# Designing a nanobody against the PB1 domain of rice IAA9

The target is the PB1 domain of auxin-responsive protein IAA9 from Oryza sativa subsp. japonica.

Target sequence: ANYVKVKKEGDAIGRKVDLALHSSYDELAATLARMFPTNDHQGEKKMANDDHGDAAGPVVTYEDGDGDWMLVGDVPWDDFARSVKRLKILG

Starting nanobody, numbered sequentially along the chain: QVQLQESGGGLVQPGGSLRLSCAASGSVSSILMTGWYRQPPGKQREWVATITRRGDLDYADSVKGRFAISRDNAKNTVYLQMNDLKPEDTAVYYCNAIMRSGTSWGQGTQVTVSS

This is the structural model for those sequences.
């Protein structure tokens, strides 16, 4: 098990994610989307407007082993999983 | 692209105060989070405080209650008010900005707290 705390900006409630159950950023993103649903306005479920990774989705940051805040996705998954202390979802 | 410039550092006695500024230019509307970090002599850089675009603040335990991060959107400047300064606060202080495209860093400003 490798639990890390996750908090979304503006929410009072934090959650925990077991990173040992994940092997990629895509898997983590799917877990975070389920835990912190962001779909609540303007019918923006447009498949065409997803522009396949444009900046419409939430940004996730993390505190690394040295205490630096970094952008999730900035390093290979294995380096991330070894260093992450906690996650913050922006937006 | 975003460029950051810190200012406001200097020499101060223990118990004193300084306010650091982090002025941003360029594509400043793309900034999602601004942070302050410091690098003490001979040590690794360490996080101090962050402010998000929506105004969510966070601080390292070692500075809580003594430092306050704030922002003036009209000037595109983030501040670090440092009160009750101690010798262990001596460091080069850096600001950074996180965007979807990556991170930008400033050049740093020296803070020296010495009796």
């Amino acid at each position: 098990a490798n639990y890390v705390k996750v908090k979304k900006e503006g929410d009072a409630i934090g959650r925990k994610v077991d990173l040992a159950l994940h092997s990629s950023y895509d898997e983590l993103a799917a877990t975070l989307a389920r835990m912190f649903p962001t779909n609540d306005h303007q019918g923006e479920k447009k498949m065409a407007n997803d522009d396949h990774g444009d900046a419409a989705g939430p940004v996730v940051t993390y505190e690394d082993g040295d205490g630096d805040w970094m952008l999730v996705g900035d390093v290979p998954w294995d380096d991330f999983a070894r260093s992450v202390k906690r996650l913050k979802i922006l937006g | 692209q975003v460029q950051l410039q810190e200012s406001g550092g200097g020499l101060v006695q223990p118990g004193g105060s300084l306010r650091l500024s982090c002025a941003a230019s360029g594509s400043v509307s793309s900034i999602l989070m601004t942070g302050w970090y410091r690098q003490p002599p001979g040590k690794q850089r360490e996080w101090v405080a962050t402010i998000t675009r929506r105004g969510d603040l966070d601080y390292a335990d070692s500075v809580k209650g003594r430092f306050a991060i704030s922002r003036d959107n009209a000037k595109n400047t983030v501040y670090l008010q440092m009160n009750d300064l101690k010798p262990e606060d001596t460091a080069v202080y850096y600001c950074n900005a996180i965007m979807r495209s990556g991170t930008s860093w400033g050049q740093g400003t020296q803070v020296t707290v010495s009796s």

Every structure and binding effect described here is a computational prediction, and none is a laboratory measurement.

## The binder's CDR2 and neighboring loops

Does the Asp56Tyr mutant weaken or strengthen the nanobody's association with the target?

Prediction: Weakens it. In the starting design, Asp56 in CDR2 rests against the target's Glu9 and forms a salt bridge with its Lys88. Tyrosine keeps the Glu9 contact but has no negative charge to offer the lysine, which probably explains the decline. The starting design remains the current lead.

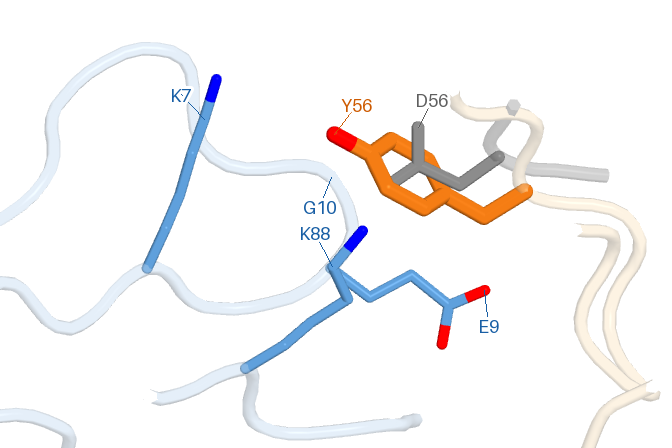
Asp56Tyr, with the old side chain in gray, the new one in orange, and target residues Lys7, Glu9, Gly10 and Lys88 in blue. Throughout, dashed lines are the polar contacts of just the one model drawn; the text counts only contacts that most of the models share.

After Thr50Arg and Gly102Thr together, does the nanobody bind more or less avidly?

Prediction: Far less avidly, it seems. Thr50 in CDR2 lies against the target's Trp69, while Gly102 in CDR3 only grazes the target's Leu71. The mutant cannot be placed reliably on the target. A long, charged arginine may fit poorly beside Trp69, but this pair cannot separate the two substitutions.

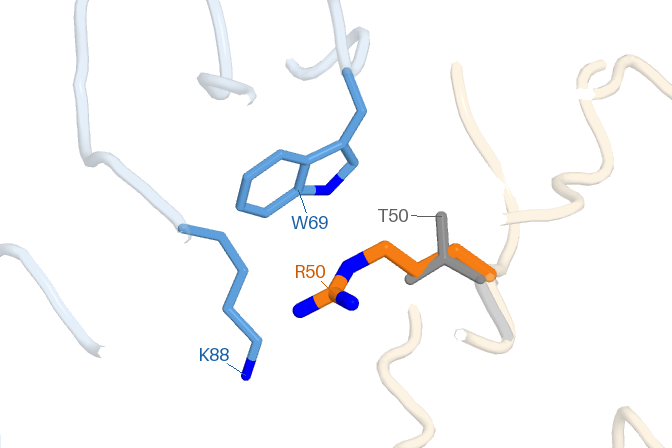
Thr50Arg beside the target's Trp69 and Lys88.

Is Asp56Leu with Gly102Tyr a better binder, a worse binder, or equivalent?

Prediction: Worse binder. Leu56 gives up the salt bridge and only brushes the target's Lys7, Glu9 and Lys88. Tyr102, despite its size, hardly engages the target's Leu71. Elsewhere, the binder's Asp58 picks up a salt bridge to Lys88, while its Thr50 loses contact with the target's Trp69. The replacement bridge apparently does not cover the losses.

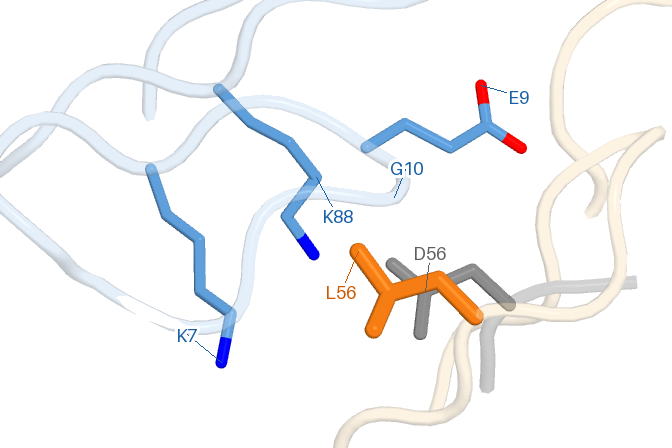
Asp56Leu among the target's Lys7, Glu9, Gly10 and Lys88.

How do Leu32Ile and Asp58Pro together change binding?

Prediction: They erode it severely. Leu32 in CDR1 originally touches the target's Val59, and Asp58 in CDR2 pairs with the target's Arg86. No dependable arrangement emerges for the mutant. Proline removes a charge and constrains the backbone, making it the likelier cause, though neither substitution is tested alone.

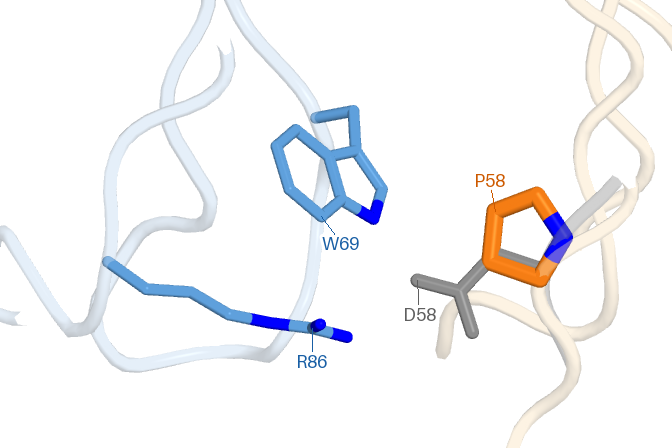
Asp58Pro overlaid on the earlier design's pose, near the target's Trp69 and Arg86.

## Around the target's Trp69 and Glu9

Does Met33Lys loosen or tighten the association?

Prediction: Loosens it greatly. Met33 in CDR1 nestles against the target's Trp69, Lys88 and Leu90. With lysine there, the nanobody's position becomes too uncertain to read contacts from. Both side chains are long and flexible, so the likely problem is placing a positive charge beside two hydrophobic residues and another lysine.

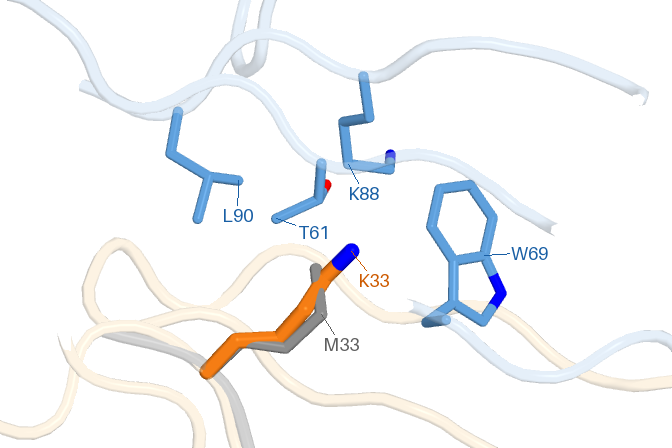
Met33Lys overlaid on the earlier design's pose, with the target's Thr61, Trp69, Lys88 and Leu90.

With Thr50Tyr and Arg54Tyr, both in CDR2, is binding more or less avid?

Prediction: More avid, it seems. Tyr50 contacts the target's Trp69 as threonine did, but an aromatic ring can offer tryptophan a broader surface. Tyr54 stays against the target's Glu9 and adds a hydrogen bond to it through the binder's backbone. The binder's Asp56 also settles against the target's Lys88, and its Arg100 reaches the target's Ala56. Either substitution could be responsible, and both go forward in the current lead.

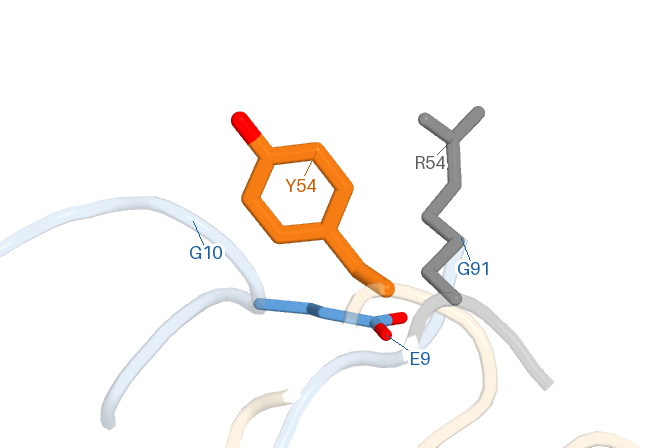
Arg54Tyr near the target's Glu9, Gly10 and Gly91.

How does Thr52Leu compare with this lead: better, worse, or equivalent?

Prediction: Worse binder. Thr52 in CDR2 touches the target's Glu9 and Leu90 and hydrogen-bonds to the glutamate. Leucine touches both and reaches the target's Lys88, but cannot make that bond. The binder's Leu32 gains contact with Leu90, while the packing just acquired by its Asp56 and Arg100 disappears. A small hydroxyl-bearing side chain seems to suit this spot better than hydrophobic bulk.

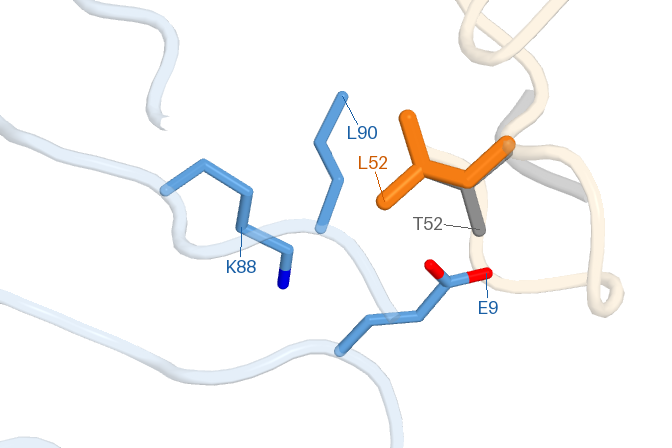
Thr52Leu with the target's Glu9, Lys88 and Leu90.

What does Tyr54Arg, which restores the original residue, do to binding?

Prediction: It boosts binding. Arginine keeps both the packing and the backbone hydrogen bond with the target's Glu9, so the contacts do not explain the gain, although attraction to the acidic glutamate is plausible. This mutant becomes the current lead. It differs from the start only by Thr50Tyr, which isolates that substitution as the useful half of the earlier pair.

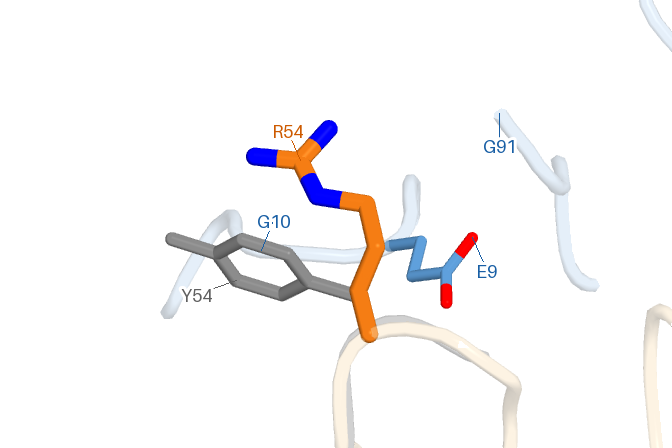
Tyr54Arg near the target's Glu9, Gly10 and Gly91.

## CDR3 at the target's Gly57, and CDR2 along its strands

Does Arg100Phe strengthen or weaken the association?

Prediction: Weakens it. Arg100 in CDR3 lies along the target's Val59 and hydrogen-bonds to the backbone of its Gly57. Phenylalanine preserves only the Val59 contact. In CDR1, Leu32 also parts from Val59, and Met33 from the target's Leu90, suggesting that the arginine helps seat more than its own loop.

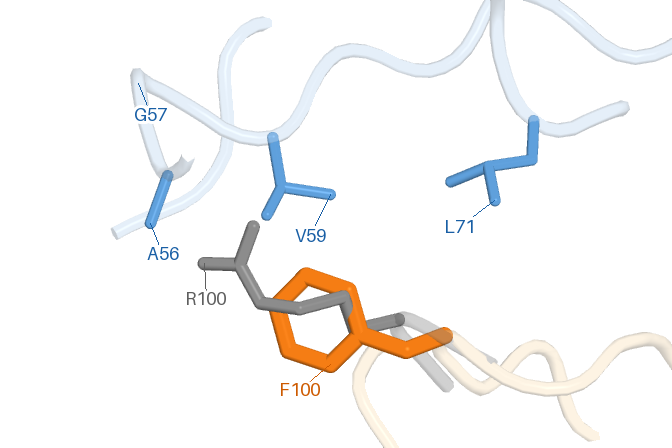
Arg100Phe with the target's Ala56, Gly57, Val59 and Leu71.

After Tyr50His, does the nanobody hold the target more or less avidly?

Prediction: Less avidly, it seems. Histidine still meets the target's Trp69 and even adds a hydrogen bond to its Lys88, but the binder's Asp56 loses its packing against that lysine. The smaller, more polar ring may cover Trp69 less well. An extra hydrogen bond does not guarantee a better design.

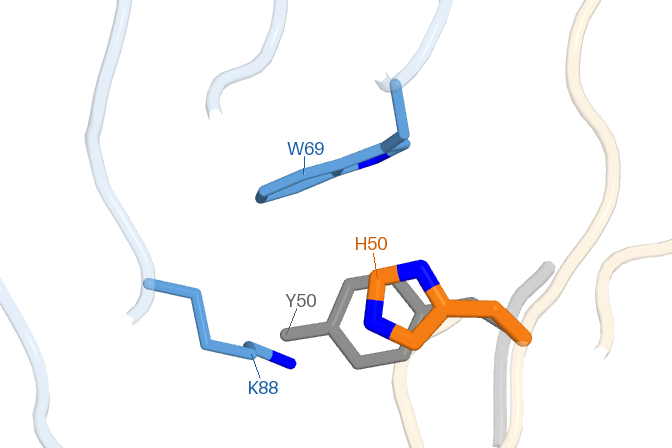
Tyr50His beside the target's Trp69 and Lys88.

Does Asp58Thr make a better, worse, or equivalent binder?

Prediction: A much worse binder. The salt bridge from Asp58 to the target's Arg86 gives way to a glancing contact, and Ile98 in CDR3 comes off the target's Trp69. Such a large drop from one substitution suggests that this charge pair is an important anchor.

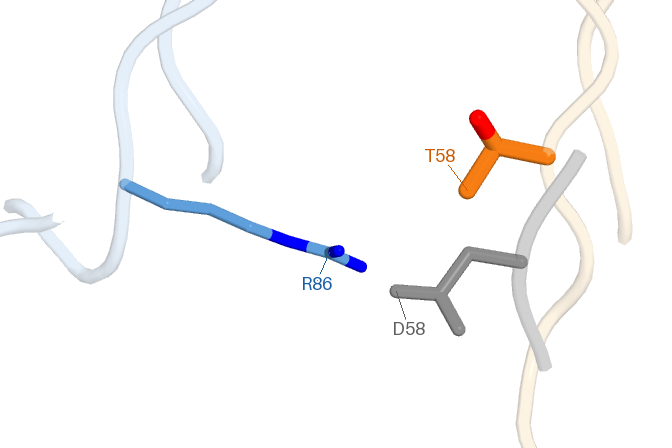
Asp58Thr next to the target's Arg86.

What happens to binding when Asp56Lys is combined with Arg100Leu?

Prediction: It erodes sharply. In the current lead, Asp56 pairs with the target's Lys88 and hydrogen-bonds to the backbone of its Gly10, while Arg100 bonds to the target's Gly57 backbone. The mutant has no trustworthy placement. Lysine may repel Lys88, and leucine's side chain cannot hydrogen-bond, but their shares of the damage are unknown.

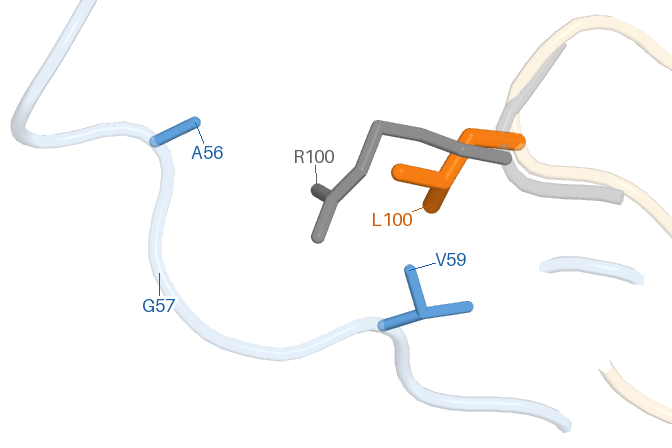
Arg100Leu overlaid on the earlier design's pose, near the target's Ala56, Gly57 and Val59.

Is the association weaker or stronger with Asp56Ser?

Prediction: Weaker. Serine hydrogen-bonds to the target's Glu9 but gives up aspartate's links to the target's Lys88 and Gly10. Other contacts shuffle, and the binder's Arg54 loses its backbone bond to Glu9. With a small polar residue and a large aromatic one both falling short, negative charge looks like the important property at position 56.

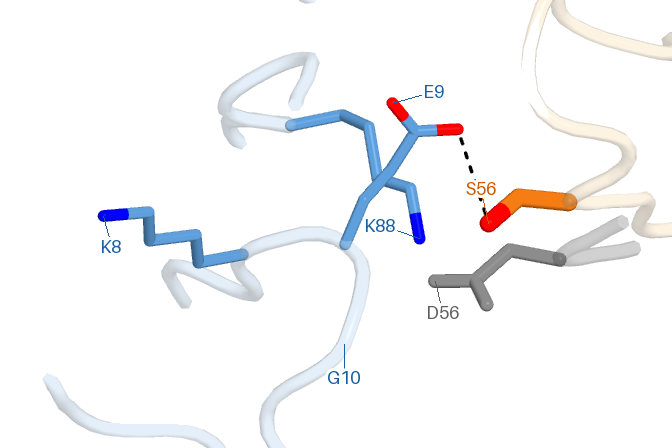
Asp56Ser among the target's Lys8, Glu9, Gly10 and Lys88.

Does the Tyr50Arg mutant bind more or less avidly?

Prediction: Much less avidly, it appears. The ring that lay against the target's Trp69 is gone, and no convincing complex emerges. This echoes the earlier mutant carrying Arg50, now without a second substitution. Arginine may fit Trp69 poorly while bringing positive charge too near the target's Lys88.

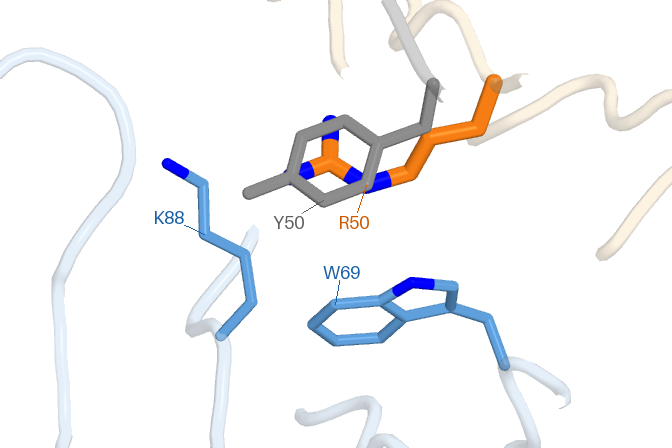
Tyr50Arg beside the target's Trp69 and Lys88.

## Around the target's Val59 and Leu71

Where does Leu32Lys land: better binder, worse binder, or equivalent?

Prediction: About equivalent. Lysine keeps leucine's contact with the target's Val59 and also reaches its Leu90. Its hydrocarbon stem may stand in for leucine while the charged tip stays in water, an option apparently unavailable at neighboring position 33. The current lead keeps Leu32.

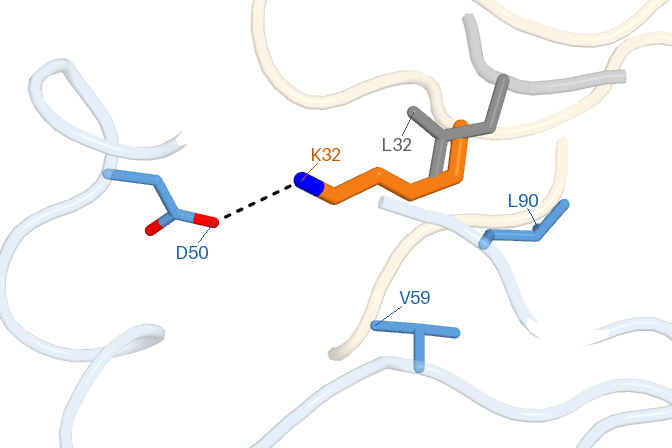
Leu32Lys with the target's Asp50, Val59 and Leu90.

How does Ile98Leu change binding?

Prediction: It leaves binding roughly as is. Ile98 in CDR3 sits against the target's Thr61, Trp69 and Leu71, and leucine trades Trp69 for the target's Met70. The binder's Met33 and Arg100 lose some packing, and its Asp56 approaches the like-charged target Glu9. A similar hydrophobic side chain seems adequate despite these shifts. The substitution is not carried forward.

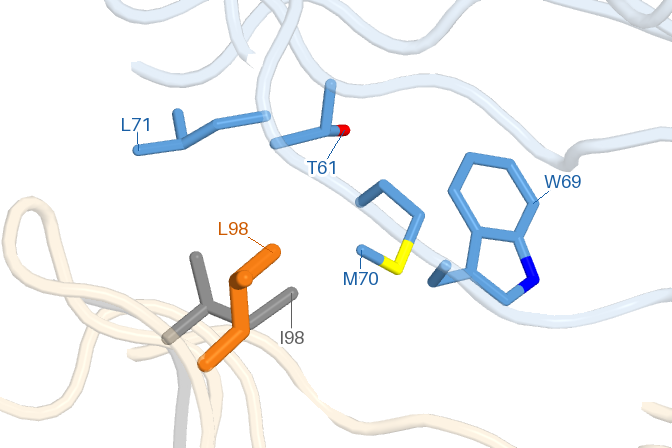
Ile98Leu with the target's Thr61, Trp69, Met70 and Leu71.

## The whole interface

The best design overall is the starting nanobody with Thr50Tyr alone. It is predicted to bind far better than the start, with moderate confidence in the modelled interface.

Final sequence: QVQLQESGGGLVQPGGSLRLSCAASGSVSSILMTGWYRQPPGKQREWVAYITRRGDLDYADSVKGRFAISRDNAKNTVYLQMNDLKPEDTAVYYCNAIMRSGTSWGQGTQVTVSS

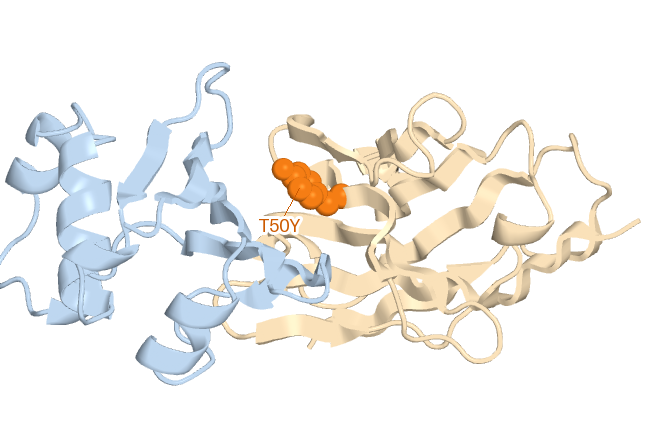
The final complex, with the target in pale blue, the binder in pale orange and the Thr50Tyr side chain as orange spheres.

The predictions favor a binder that surrounds the target's Trp69 with aromatic and hydrophobic side chains: Tyr50, Met33, Ile98 and framework Trp47. Tyrosine is the best residue tried at position 50, while position 98 tolerates leucine and position 32 tolerates lysine. Framework Tyr37 and Arg45 engage the target's Asp68, but like Trp47 they are untested.

Around that patch, the predictions favor specific polar partners. These are aspartates at binder positions 56 and 58 for the target's Lys88 and Arg86, Thr52 and Arg54 for its Glu9, and Arg100 for its Gly57 backbone. They argue against positive charge at binder positions 33 and 50, against neutralizing either aspartate, and against trading the hydrogen bonds at 52 and 100 for hydrophobic bulk.